The surface that this binder covered was helical, with leucines, alanines and a methionine lying among charged and polar side chains. It belonged to a DUF5133 domain-containing protein, and the binder was a 123-residue nanobody. Every structure and binding effect described here was computed, and none was measured.

The target sequence: MLMPDPGFVRSLLSRYAELQMRCSERPDLKLRWQLDDVTYTLCVATGTRDIREALAVADRVLERSAQGTAAGDRSGGPAADAATP

The starting nanobody: EVQLVESGGGLVKPGGSLRLSCAASGFTISDYTMAWFRQAPGKEREFVSAILHYGITVYARSVKGRFTISRDNAKNSLYLQMNSLRAEDTAVYYCAAIPKYYPISSKDDFAYWGQGTLVTVSS

The two are predicted to dock like this:
Amino acid sequence: MLMPDPGFVRSLLSRYAELQMRCSERPDLKLRWQLDDVTYTLCVATGTRDIREALAVADRVLERSAQGTAAGDRSGGPAADAATP
Amino acid sequence: EVQLVESGGGLVKPGGSLRLSCAASGFTISDYTMAWFRQAPGKEREFVSAILHYGITVYARSVKGRFTISRDNAKNSLYLQMNSLRAEDTAVYYCAAIPKYYPISSKDDFAYWGQGTLVTVSS
């Protein structure tokens, strides 16, 4: 999947953020395994191999969704090839 | 130059409320994960709350339901609303920042720290 659903991405990010901060409070092997699992899922969902890349892609997915919702009246089409205007 | 400046600390009775502020300069807080930590006398600095770039918030168990983290990107400021304060909340509260997307494994990963603001909860 190269175009992940924004709702799914948001849920993964929420879980990642919570697990990351809980793991940072103190060592906990179960939380660490859960963090590793959601990290892997984020990478798969975003088509990336690195968590930082995954988070950046996920952020852009959410940013585009929010901008599209907030600016739903934009008549500019998707970026067609350079042949338009 | 990067700076984080906390304010709003003070003396408050148990059950009371305080609102902490953290003014950031030298960087744009929307590009960072922002967090509050606290350190009671004789204890290690501990995590209180964080807010990520896209508004996801996280809270330590001891403060969840009582504290609310927020930010104002236009004022480049971070806030912590503290309600139902208890004696165990007495500590110096620190504002901290780490660039977004950086993994966090401990408080030592945070790049910027403020000077702290003292909150005392006492009868």
């Amino acid at each position: 999947m190269l175009m992940p659903d924004p709702g799914f991405v948001r849920s993964l990010l929420s879980r990642y953020a919570e697990l990351q901060m809980r793991c940072s409070e103190r060592p906990d092997l179960k939380l660490r395994w859960q963090l590793d699992d959601v990290t892997y899922t984020l990478c798969v969902a975003t088509g990336t191999r690195d968590i930082r890349e995954a988070l950046a892609v996920a952020d852009r997915v959410l940013e585009r969704s929010a901008q599209g919702t907030a600016a739903g009246d934009r008549s500019g089409g998707p970026a067609a090839d350079a042949a338009t205007p | 130059e990067v700076q984080l400046v906390e304010s709003g600390g003070g003396l408050v009775k148990p059950g009371g409320s305080l609102r902490l502020s953290c003014a950031a300069s030298g960087f744009t807080i929307s590009d960072y994960t922002m967090a509050w930590f606290r350190q009671a006398p004789g204890k290690e600095r501990e995590f209180v709350s964080a807010i990520l770039h896209y508004g996801i918030t996280v809270y330590a168990r001891s403060v969840k339901g009582r504290f609310t983290i927020s930010r104002d990107n236009a004022k480049n400021s971070l806030y912590l609303q503290m309600n139902s304060l208890r004696a165990e909340d007495t500590a110096v509260y620190y504002c901290a920042a780490i660039p977004k997307y950086y993994p966090i494994s401990s408080k030592d990963d945070f790049a910027y720290w403020g000077q702290g603001t003292l909150v005392t909860v006492s009868s």

Numbering runs sequentially along each chain, without an antibody scheme. At the start, the nanobody's CDR2 loop lay across target L13, S14, A17, E18 and M21. CDR3 reached target Q20, M21, R52, L55 and A56, and both loops made polar contacts with target D59. A script chose the mutations, making each candidate from the best design so far, which we'll call the reference.

## Candidate 1

We began with K100R+Y101F+I104K, which was predicted to be strongly deleterious. Binder K100 had formed a salt bridge with target D59, Y101 had hydrogen-bonded to it, and I104 had rested against target Q20 and M21. Losing a hydroxyl and putting charge beside methionine may both have hurt, but the candidate could not be placed reliably.

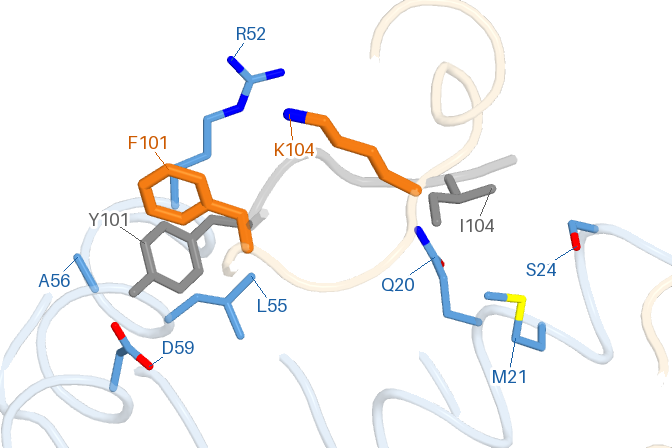
Y101F and I104K near target Q20, M21 and D59, with old side chains gray, new ones orange and target residues blue. The close-ups each come from a single predicted structure, whose polar contacts are dashed; only those that persist from model to model count as bonds in the text.

## Candidate 2

G55D was predicted to be neutral. Neither residue held a steady contact, although neighboring binder Y54 traded target L13 for E63. The reference stayed.

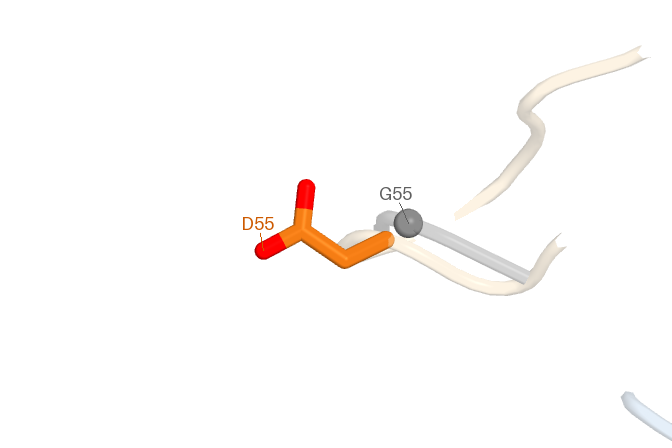
G55D, with no target residue close enough to draw.

## Candidate 3

With I56T+Y102R+S106Q, predicted affinity decreased sharply. Binder I56 had covered target L13 and S14, Y102 had leaned on target R52, and S106 had grazed target S24. An arginine facing R52 might be repelled, though no dependable binding geometry emerged to show it.

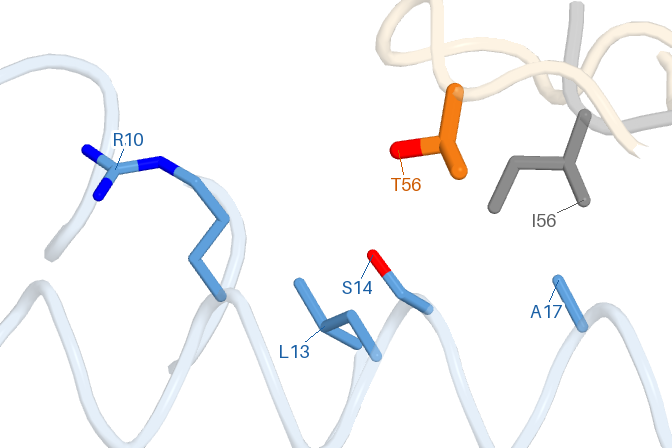
I56T beside target L13 and S14.

## Candidate 4

A50F+Y54L+K100Y was a poorer predicted binder. Binder A50 had made no steady contact, while Y54 had met target L13. The new arrangement was uncertain, but tyrosine could not supply K100's charge opposite target D59, one possible cost.

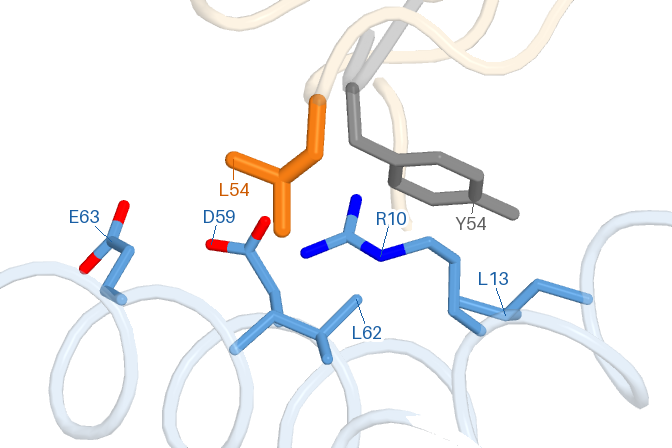
Y54L near target L13, D59 and L62.

## Candidate 5

A111D was predicted to be tolerated, without displacing the reference. This CDR3 position had no lasting target contact before or after, which probably explained its indifference to charge.

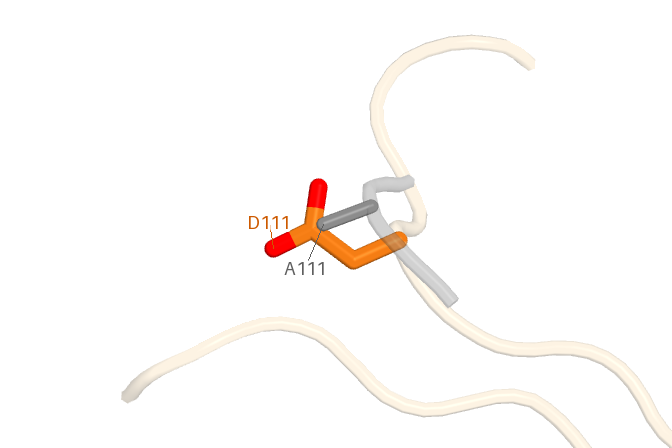
A111D, with no target residue within drawing range.

## Candidate 6

Y101R+P103L+I104S was predicted to be severely damaging. Binder Y101 had lain over target L55, A56 and D59, with P103 against target R52 and I104 against target Q20 and M21. No trustworthy complex emerged, perhaps because so much CDR3 packing changed at once.

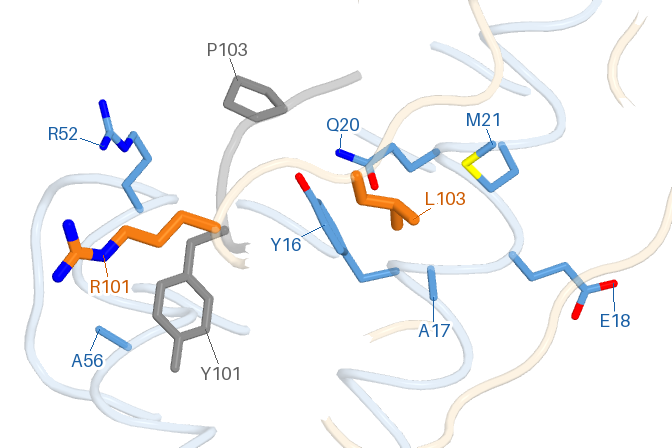
Y101R and P103L laid onto the earlier design's pose, near target Q20, R52 and A56.

## Candidate 7

Predicted affinity decreased with Y54L+V58G. Binder Y54 had contacted target L13, and V58 had nestled among target A17, E18 and M21. Glycine has no side chain to fill that space, a plausible loss, although the new contacts could not be established.

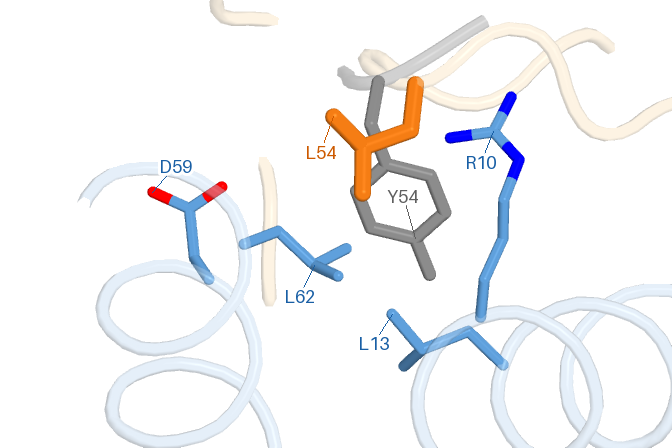
Y54L among target R10, L13, D59 and L62.

## Candidate 8

Y54M+Y102Q was predicted to be beneficial and became the reference. The tyrosines had pressed against target L13 and R52, respectively. Their replacements made lighter contacts, M54 with target L13, D59 and L62, and Q102 with target Q20 and R52. Meanwhile, the backbone of binder I104 gained a hydrogen bond to target Q20. Slimmer side chains may have let the loops settle, but neither mutation could be credited alone.

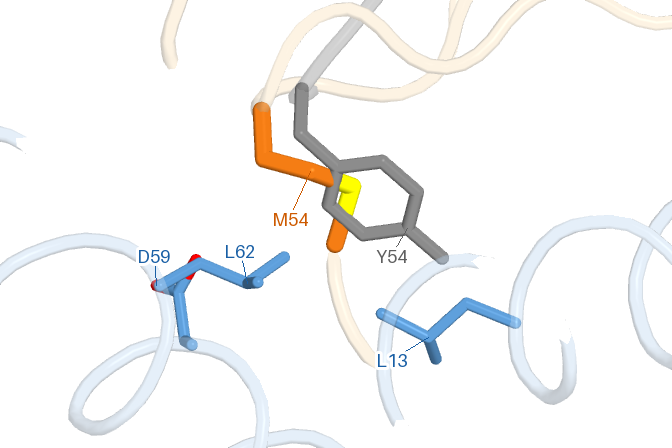
Y54M beside target L13, D59 and L62.

## Candidate 9

A50W increased predicted affinity and was carried forward. Where alanine had only brushed target M21, tryptophan lay against both Q20 and M21, apparently taking over the packing that binder I104 lost there. Framework residue F47 also gained contact with target S24. The large ring probably helped by filling space over the methionine.

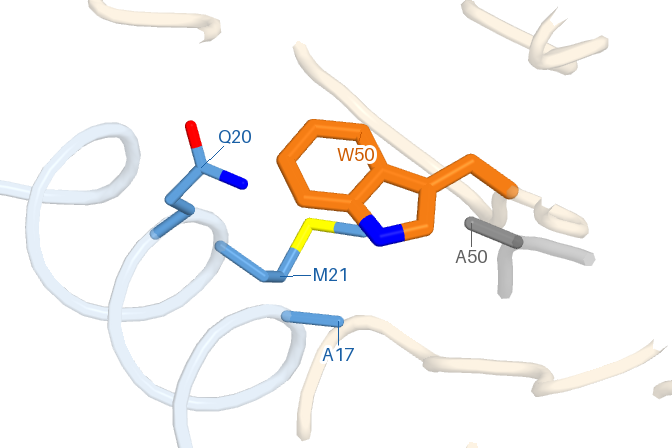
A50W next to target A17, Q20 and M21.

## Candidate 10

M54H+V58Y+I104T gave a far poorer predicted binder. Binder M54's contacts had been light, but V58 had fitted against target A17, E18 and M21, and I104 had supplied the backbone bond to target Q20. Tyrosine may have crowded the valine's site, though the modelled placement was too uncertain to tell.

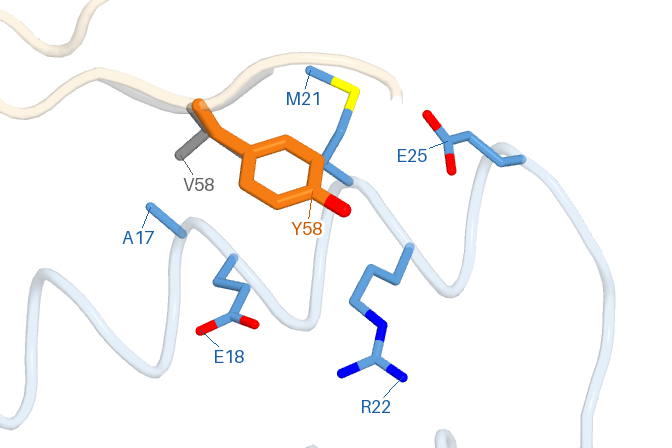
V58Y near target A17, E18 and M21.

## Candidate 11

V58I+I104M was predicted to be deleterious. Yet binder I58 kept valine's contacts and added target S14, M104 retained the backbone bond to target Q20, and W50 reached target A17. The contacts did not explain this loss.

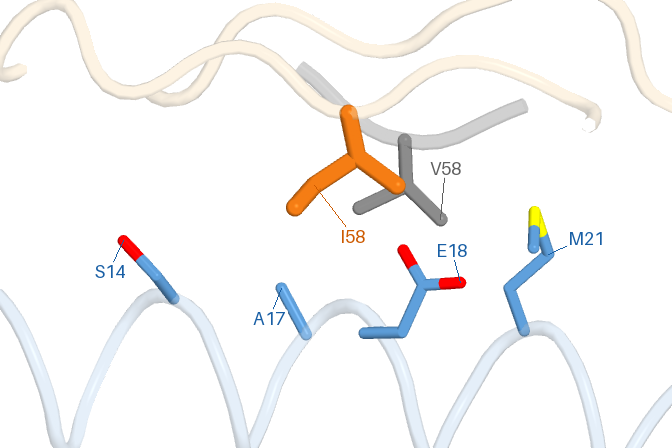
V58I against target S14, A17, E18 and M21.

## Candidate 12

P103S left predicted affinity essentially unchanged, and the reference kept proline. Packing against target I51 gave way to glancing contacts with target Y16, Q20 and I51, suggesting that the proline ring was dispensable.

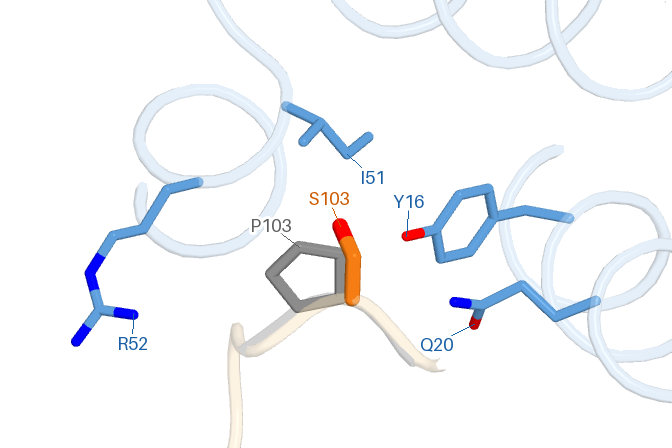
P103S near target Y16, Q20 and I51.

## Candidate 13

For H53D+K100N+I104H, predicted affinity decreased steeply. Binder H53 had hydrogen-bonded to target D59, with K100 close by, while I104's backbone had held target Q20. The candidate had no reliable orientation, but adding an acid beside D59 while removing a positive charge could well have caused repulsion.

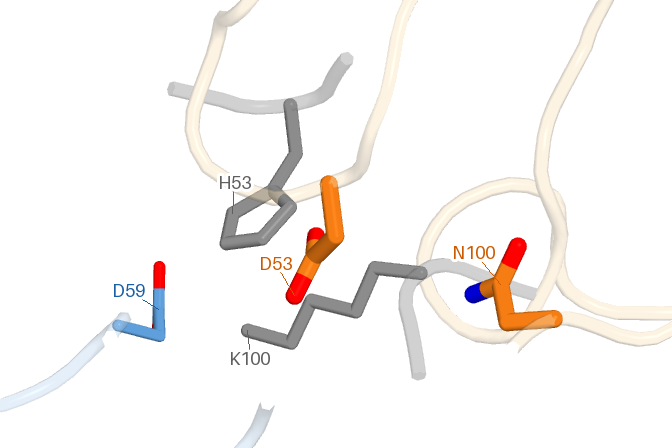
H53D and K100N around target D59.

## Candidate 14

L52I+P103D was predicted to be damaging. Binder I52 only skimmed target A17, where leucine had sat firmly, and D103 similarly loosened contact with target I51. Binder M54 gained packing against target L13 and D59, but I104 lost its backbone bond to target Q20. Those losses seemingly outweighed the gain.

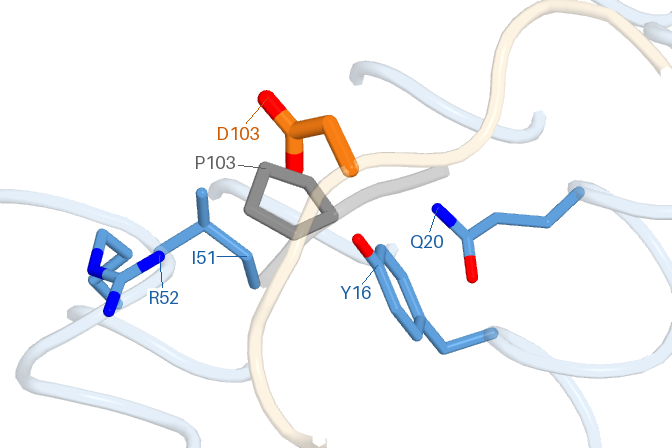
P103D beside target Y16, Q20 and I51.

## Candidate 15

Y59T+I104M produced a poorer predicted binder. The backbone of binder Y59 had hydrogen-bonded to target R22, whereas threonine made no steady contact. Binder M104 kept its backbone bond to target Q20 and added packing there. The missing R22 bond may have mattered, though I104M had now appeared in two losing pairs.

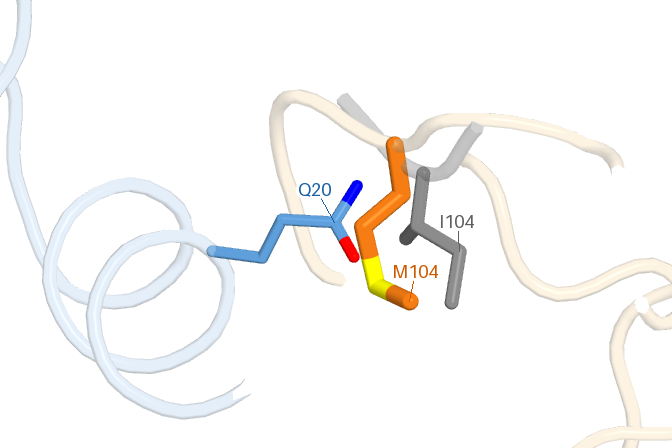
I104M next to target Q20.

## Candidate 16

W50D+H53F+M54F was predicted to be highly advantageous and became the reference. Binder F53 gave up histidine's hydrogen bond to target D59 but lay against target L13, L55 and D59. Binder F54 replaced methionine's faint contacts with firm ones to target R10, L62 and A66. At binder position 50, aspartate scarcely reached target M21, and I104 recovered its packing against target Q20 and M21, while F47 lost target S24.

Flat, nonpolar rings suit a leucine-rich surface, so burying that patch was a likely source of the gain. Because the three mutations came together, their separate contributions remained unknown.

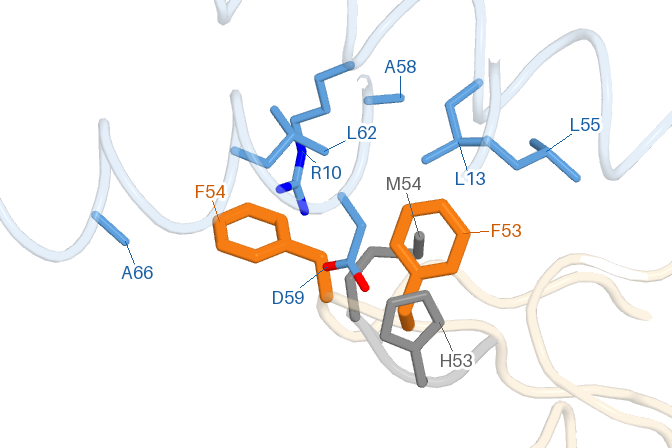
H53F and M54F among target R10, L13, L55, D59, L62 and A66.

## Candidate 17

V58H+P103M+S105L decreased predicted affinity greatly. Binder H58 lost valine's contact with target E18. Binder M103 kept target I51 but exchanged R52 for Y16 and L35, and L105 made only marginal contacts around target S24. The nanobody shifted, separating F53 from target L13 and F54 from target A66. Added bulk may have pushed it out of register, despite new contacts elsewhere.

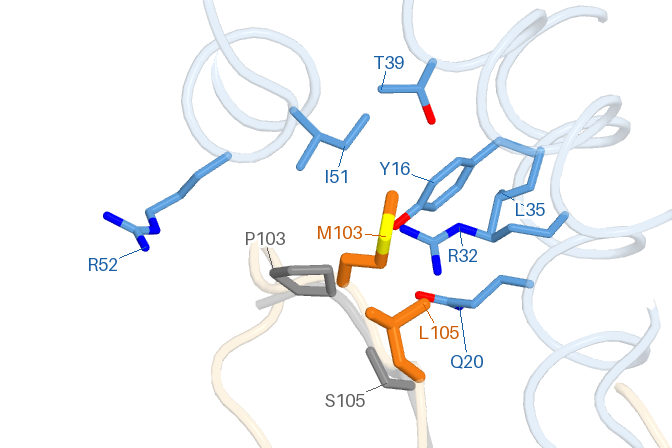
P103M and S105L near target Y16, R32, L35 and I51.

## Candidate 18

P103W was predicted to be deleterious. Proline had contacted target I51 and R52, whereas tryptophan met target Y16, L35 and I51, and binder I104 lost its backbone bond to target Q20. Since serine had been tolerated earlier, bulk disturbing the loop seemed a likelier cause than the absence of proline.

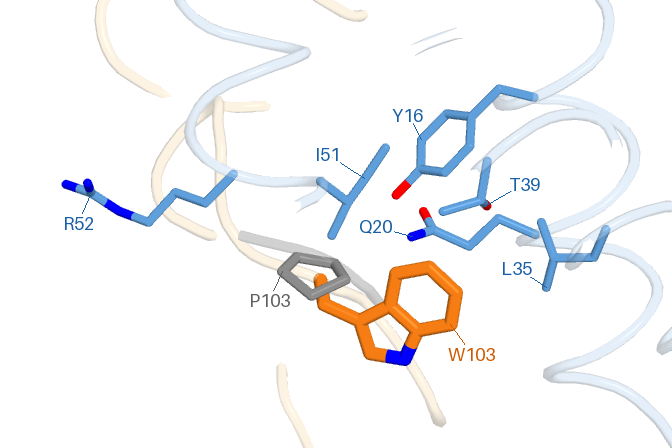
P103W among target Y16, Q20, L35 and I51.

## The design and its target

The best design overall was candidate 16, a far better predicted binder than the start, from which it differed by A50D+H53F+Y54F+Y102Q. Its interface was modelled with confidence.

Its sequence: EVQLVESGGGLVKPGGSLRLSCAASGFTISDYTMAWFRQAPGKEREFVSDILFFGITVYARSVKGRFTISRDNAKNSLYLQMNSLRAEDTAVYYCAAIPKYQPISSKDDFAYWGQGTLVTVSS

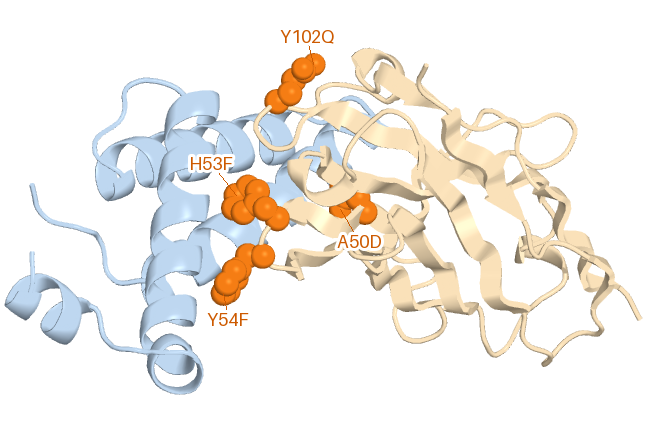
The whole final complex, with the target pale blue, the binder pale orange and side chains that differ from the start as orange spheres.

So what did this target want? The predictions favored nonpolar aromatic rings at binder positions 53 and 54, over target L13, L55 and L62. They also favored keeping binder F47, L52, I56 and V58 as hydrophobic cover along the helix bearing target A17 and M21. Target D59 retained a positive partner in binder K100 and a hydrogen-bonding aromatic in Y101. At binder position 104, isoleucine supplied packing and a backbone bond to target Q20, with a small residue preferred at 103. Position 50 was less settled, since tryptophan helped alone but aspartate appeared in the best combination.

The predictions argued against bulk at binder position 103 and, more tentatively, against acid facing target D59 or positive charge facing target R52. Every candidate replacing binder V58 or I104 also fared worse, although always alongside other mutations. Even replacements that reached more of the target could lower predicted affinity, so close fit appeared to matter more than size.